# Designing a nanobody against the TrpR-like protein YerC/YecD

Our target is the TrpR-like protein YerC/YecD from Bacillota: MKKELHHSGSEAFYETVLKLKDADECRHFFEDICSAHELRTIEQRFQLLYLLTCGNSYSEIEAETGASSATISRASRQLNNSHCGIAGIIARSAK

Our starting nanobody, numbered sequentially along its chain: QVQLQESGGGLVQPGGSLRLSCAASGTTRPLPQLGWYRQAPGKERELVASIILNGVANYAESVEGRFTISRDNVKNTLYLQMNSLKPEDTAMYYCRDEFRGSWGQGTQVTVSS

The predicted pose of the binder on its target:
Amino acid sequence: MKKELHHSGSEAFYETVLKLKDADECRHFFEDICSAHELRTIEQRFQLLYLLTCGNSYSEIEAETGASSATISRASRQLNNSHCGIAGIIARSAK
Amino acid sequence: QVQLQESGGGLVQPGGSLRLSCAASGTTRPLPQLGWYRQAPGKERELVASIILNGVANYAESVEGRFTISRDNVKNTLYLQMNSLKPEDTAMYYCRDEFRGSWGQGTQVTVSS
């Protein structure tokens, strides 16, 4: 029996995220619901995916982030997942 | 710290062309994503175009087909070729390092007869 990954509250979470007005509000929101460790982990993964999406080399990413080549390689495999939409999001404008 | 300096703004007649440049200094590494934004008096700053290191570009609907963003990764320089300019394109144009969130000081473009 497979476990349900989406519950009745899951849609409200994503819809609430879409209501965030700016980076400060977004930061406070995630600080409220994440531990400091959780948030750092999410931010680090995002940084790797961002740089890979833009076409940076592994050596450039290592220099920027301090991540090992093994860590970067795992992020690269995640980027190639059919559900990864980060390239489209990064292309959008900042306000 | 990356510093961005725009140039190439000026006064041009409707239908004319202009080429903006943005020189990036303070780094030897290629910038992951660069963008051009504009702000007309009394309006919010809006994206005009962006380009990532591998050359994939994105454009605002209002400028697509008229403007071309490009970059020279050796010179670390961003360009915006603006053709078929309209009075509505009048604004202060800004260069942005999208990854780090830093801005240039802007260059004025005025389209007027």

Every structure and binding effect here is a computed estimate, and none has been measured.

## 1. N58S

We begin with N58S, which scores level with the template, our best design so far. Asn58, in the nanobody's CDR2 loop, hydrogen-bonds to the backbone of target Ala91. The shorter serine only grazes that residue, so the bond seems dispensable. We keep asparagine.

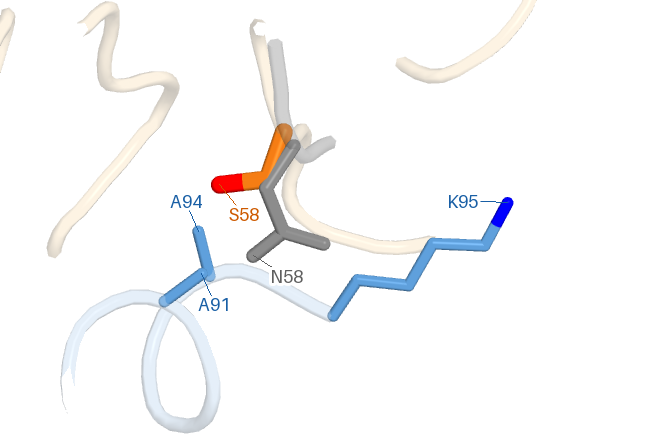
N58S near target Ala91, Ala94 and Lys95, with the old side chain gray, the new one orange and target residues blue. Throughout, dashed lines are the polar contacts of just the one model drawn; the text counts only contacts that most of the models share.

## 2. L53A

L53A is predicted to impair binding. Leu53 in CDR2 makes a backbone hydrogen bond with target Cys54 and rests against Asn56. Alanine keeps the backbone atoms but offers little packing surface, a possible cause, although the mutant cannot be placed reliably.

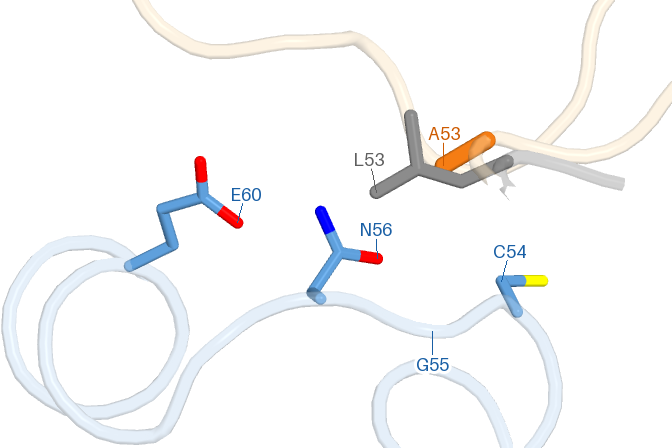
L53A beside target Cys54, Gly55, Asn56 and Glu60.

## 3. I52V

Next door, I52V is expected to give a weaker binder. Ile52 lies against target Cys54, and valine is one carbon smaller. The mutant's position is uncertain, but this spot may need hydrophobic bulk.

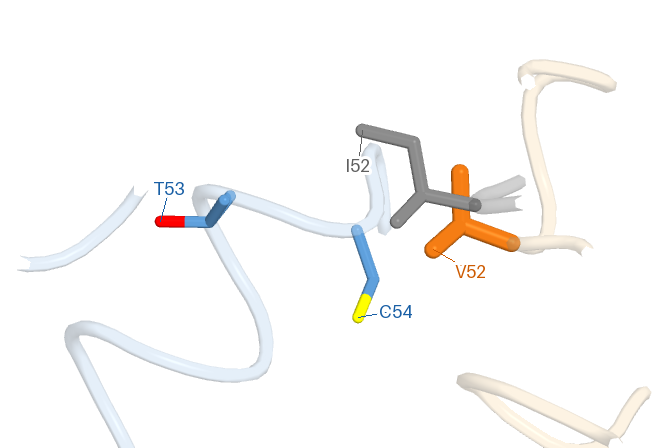
I52V with target Thr53 and Cys54.

## 4. P32T and N58D

Together, P32T and N58D score far below the template. Pro32 in CDR1 nestles against target Leu51, Cys54 and Asn56, and threonine is more polar and less rigid. Aspartate at 58 cannot donate asparagine's hydrogen bond to target Ala91. With no dependable structure, we cannot apportion the loss.

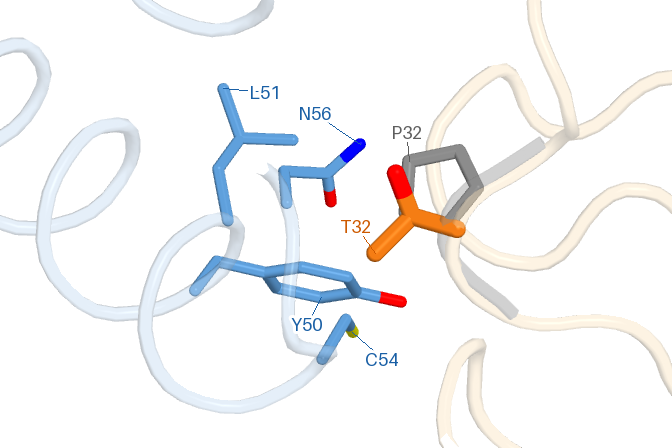
P32T overlaid on the template's pose, with target Tyr50, Leu51, Cys54 and Asn56.

## 5. P32H and F99S

P32H with F99S is predicted to diminish binding sharply. Histidine puts a larger, polar ring at proline's contact site. Serine removes the ring of Phe99 in CDR3, which covers target Gln47, Tyr50, Leu51 and Glu64. Either could be costly, and no convincing complex emerges.

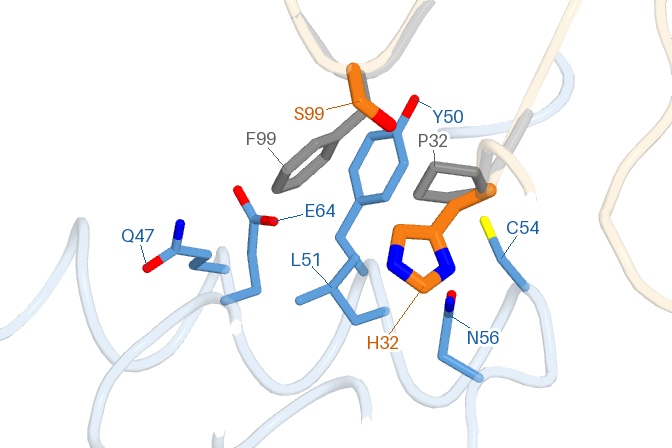
P32H and F99S overlaid on the template's pose, with target Gln47, Tyr50, Leu51, Cys54, Asn56 and Glu64.

## 6. F99N

F99N alone is expected to make a much weaker binder. A small polar amide presumably cannot replace phenylalanine's broad, nonpolar contact with target Tyr50 and Leu51. Where this mutant would sit is unclear.

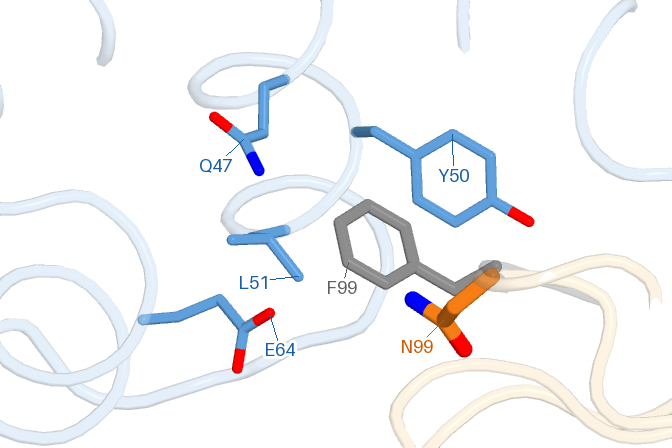
F99N overlaid on the template's pose, with target Gln47, Tyr50, Leu51 and Glu64.

## 7. Q33V

For Q33V, the prediction is heavily impaired binding. Gln33 in CDR1 hydrogen-bonds to target Tyr50, which valine's short, nonpolar side chain cannot do. We get no trustworthy structure, but we can infer a need for a polar partner here.

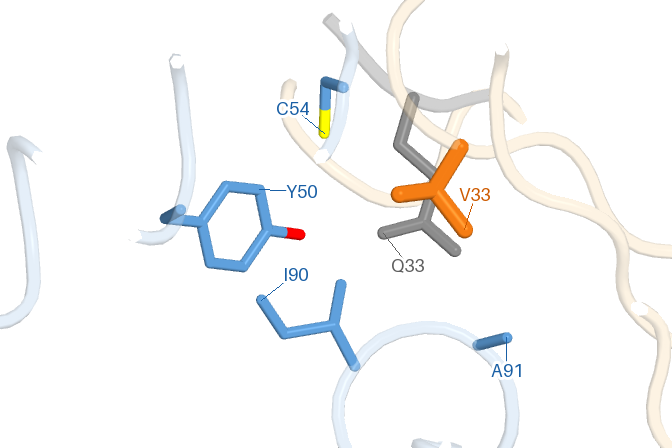
Q33V among target Tyr50, Cys54, Ile90 and Ala91.

## 8. F99I

F99I also scores far below the template, with its placement unresolved. Isoleucine keeps the position hydrophobic, so that property alone seems insufficient. The target's surface around Tyr50 and Leu51 probably favors the reach and flat face of a ring.

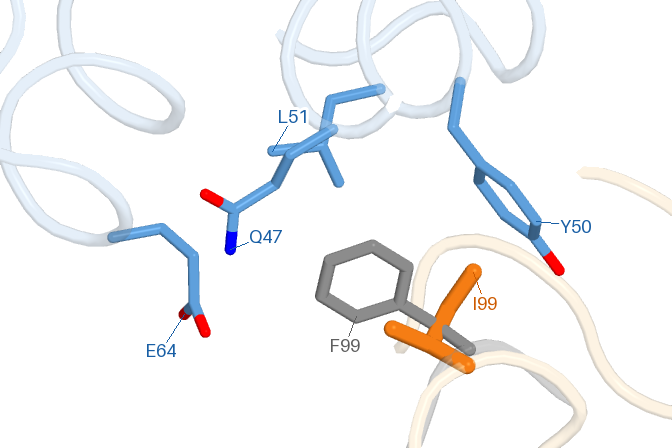
F99I overlaid on the template's pose, with target Gln47, Tyr50, Leu51 and Glu64.

## 9. S50P

S50P is predicted to diminish binding greatly. The nanobody's Ser50, at the base of CDR2, only brushes target Ala91, and the mutant docks ambiguously, so contacts explain little. Proline may distort the strand that supports the loop.

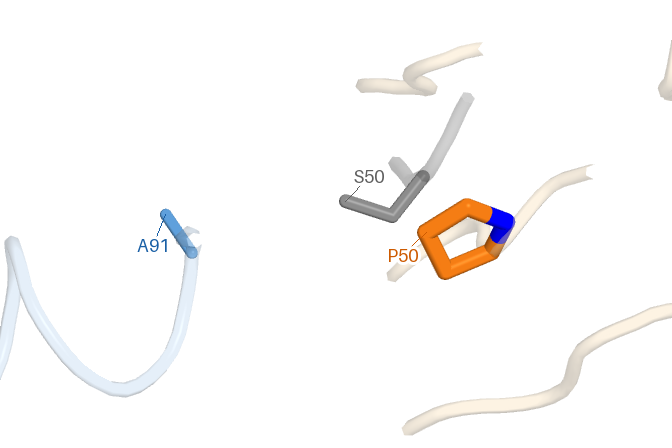
S50P near target Ala91.

## 10. E98N and R100K

In CDR3, E98N with R100K is predicted to boost binding. Position 98 loses its negative charge while remaining at the fringe of target Tyr50. Lysine preserves arginine's salt bridge to target Glu64.

The gains appear elsewhere: the nanobody's Pro32 now packs against target Tyr50, and Phe99 makes a backbone hydrogen bond to it. The loops may settle more snugly, though neither mutation can claim the credit alone. Both enter the template.

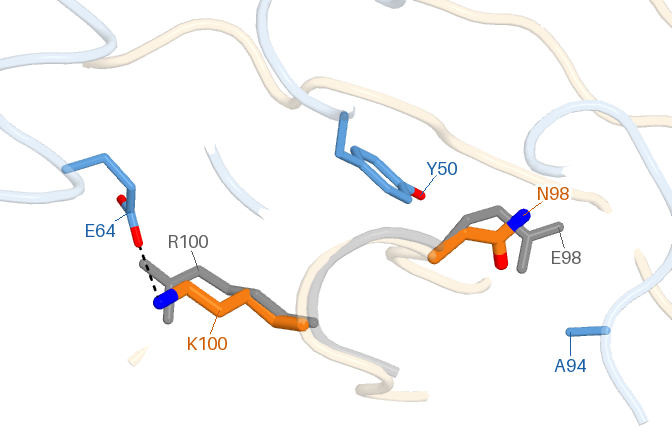
E98N and R100K with target Tyr50, Glu64 and Ala94.

## 11. P32V and L53Y

Combining P32V and L53Y is expected to give a far weaker binder. Valine removes the proline ring from target Tyr50, Leu51 and Cys54, while tyrosine adds bulk where leucine meets target Asn56. Lost rigidity or crowding could be responsible, but the modelled complex is too uncertain to say.

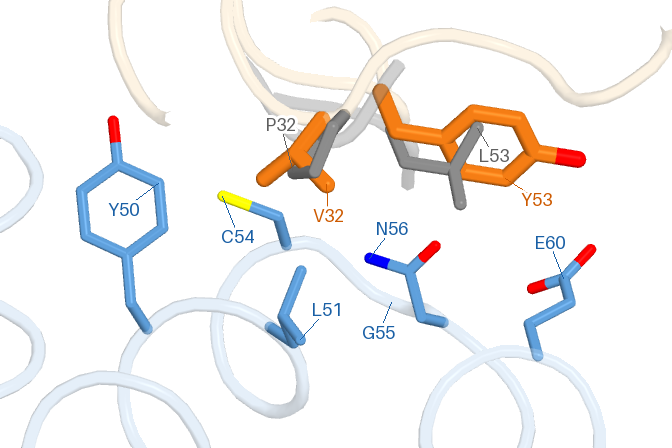
P32V and L53Y with target Tyr50, Leu51, Cys54, Gly55, Asn56 and Glu60.

## 12. N58T

N58T leaves predicted binding essentially unchanged. Like serine, threonine gives up the hydrogen bond to target Ala91 and makes only glancing contact. Small, neutral polar residues seem interchangeable here, and Asn58 stays.

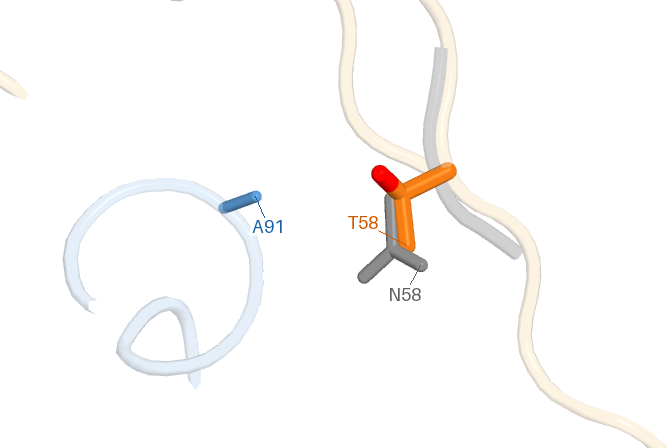
N58T beside target Ala91.

## 13. P30A and Q33R

Back in CDR1, P30A with Q33R scores well below the template, a large drop. Pro30 leans on target Glu60, while Gln33 now packs against target Tyr50 and hydrogen-bonds to the backbone of Ile90. Alanine may loosen the loop, or the long, charged arginine may fit poorly. No reliable structure distinguishes these possibilities.

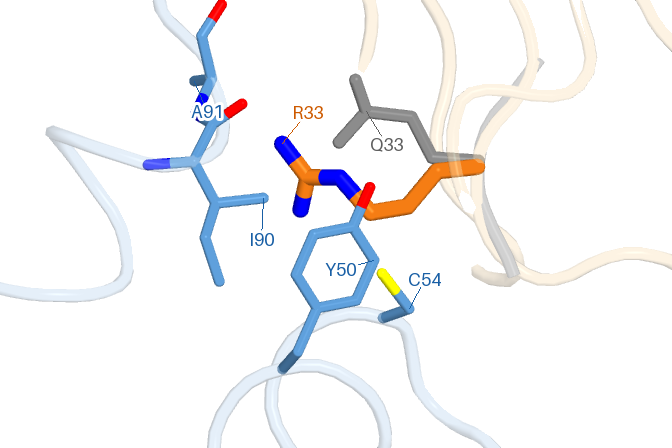
Q33R overlaid on the template's pose, with target Tyr50, Cys54, Ile90 and Ala91.

## 14. I52F

I52F is predicted to improve binding. Where isoleucine met only target Cys54, phenylalanine also reaches Thr53, Ile90 and Ala91, and the nanobody's Asn54 settles against target Cys54. The recently gained contacts of Pro32 and Phe99 with target Tyr50 disappear.

Recall that the smaller valine scored below isoleucine. Together, these results suggest a largely nonpolar hollow that rewards filling. Phe52 joins the template.

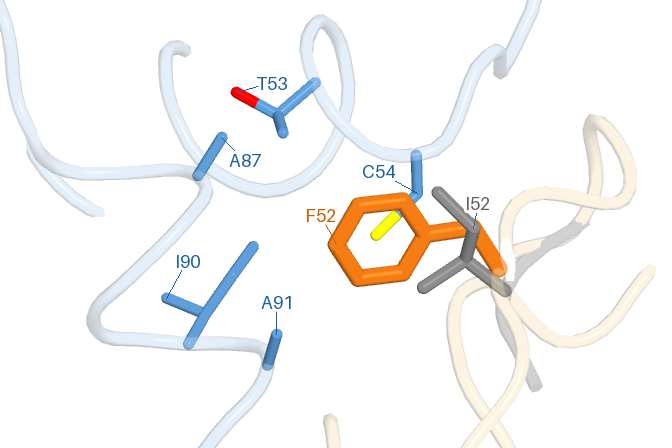
I52F among target Thr53, Cys54, Ala87, Ile90 and Ala91.

## 15. S50G and N98R

S50G paired with N98R is predicted to impair binding severely. The nanobody's Ser50 hardly meets target Ala91, but glycine could make the base of CDR2 too flexible. Arginine adds length and charge at 98, where asparagine currently has a backbone hydrogen bond to target Tyr50. The complex is poorly defined, and this mutant cannot separate the effects.

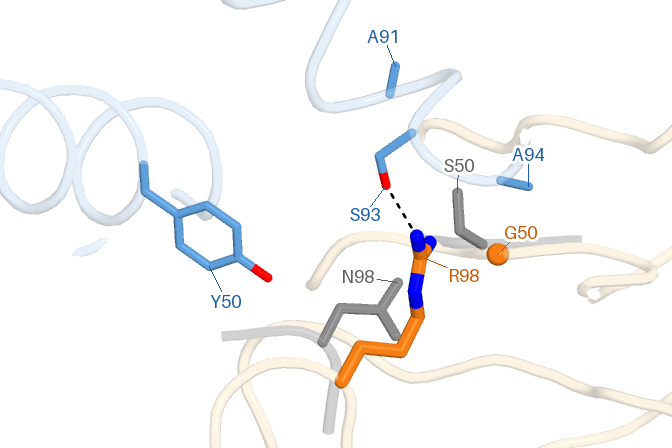
S50G and N98R with target Tyr50, Ala91, Ser93 and Ala94.

## 16. Q33H

Q33H is expected to give a stronger binder. Histidine retains glutamine's hydrogen bond and packing with target Tyr50, and trades a hydrogen bond to the backbone of target Ile90 for packing against that residue. Its compact ring plausibly supplies both the polarity that valine lacked and a flat contact surface. We carry His33 forward.

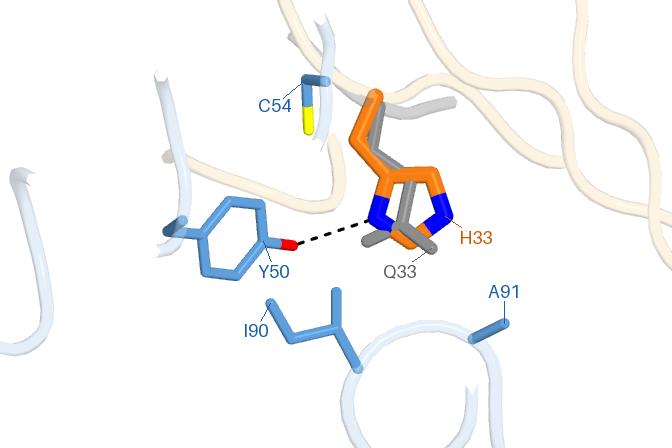
Q33H among target Tyr50, Cys54, Ile90 and Ala91.

## 17. N98R

On its own, N98R scores about even with the template. Asparagine here only skims target Tyr50, whereas arginine hydrogen-bonds to the backbone of target Ile90, Ala91 and Arg92. The cost of immobilizing a long side chain may offset those bonds. This result casts suspicion on S50G in mutant 15, although the template has since changed. We retain Asn98.

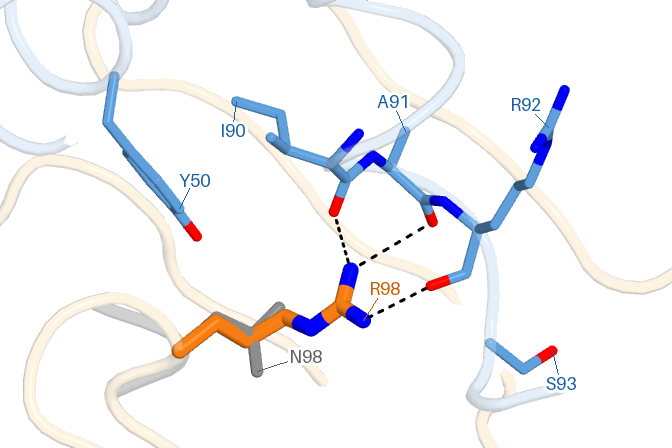
N98R with target Tyr50, Ile90, Ala91, Arg92 and Ser93.

## What the predictions favor

The best design is mutant 16, carrying Q33H, I52F, E98N and R100K: QVQLQESGGGLVQPGGSLRLSCAASGTTRPLPHLGWYRQAPGKERELVASIFLNGVANYAESVEGRFTISRDNVKNTLYLQMNSLKPEDTAMYYCRDNFKGSWGQGTQVTVSS

It is expected to be a much stronger binder than the starting nanobody, though its modelled interface is only moderately certain.

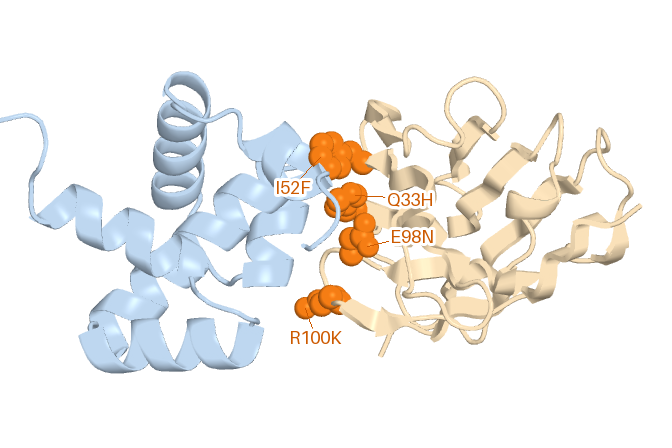
The final complex, with the target pale blue, the nanobody pale orange and the mutated side chains as orange spheres.

The predictions favor rings against the target's helical surface. The nanobody's Phe99 covers target Gln47, Tyr50, Leu51 and Glu64, while Phe52 ends up against target Thr53, Cys54, Ala87 and Ile90. At nanobody position 33, histidine suits target Tyr50 and Ile90 by combining hydrogen bonding with packing.

Around this core, the favored design keeps CDR2 backbone bonds to target Cys54, leucine at 53 against target Asn56, and positive charges at 29 and 100 facing target Glu64. Pro30 and Pro32 seem worth retaining, though neither was mutated alone. There is more latitude at nanobody positions 58, which accepts serine or threonine, and 98, which accepts arginine.

On the nanobody, the predictions argue against shrinking 52 or 53, removing the aromatic ring at 99, putting valine at 33, and placing proline, or possibly glycine, at 50.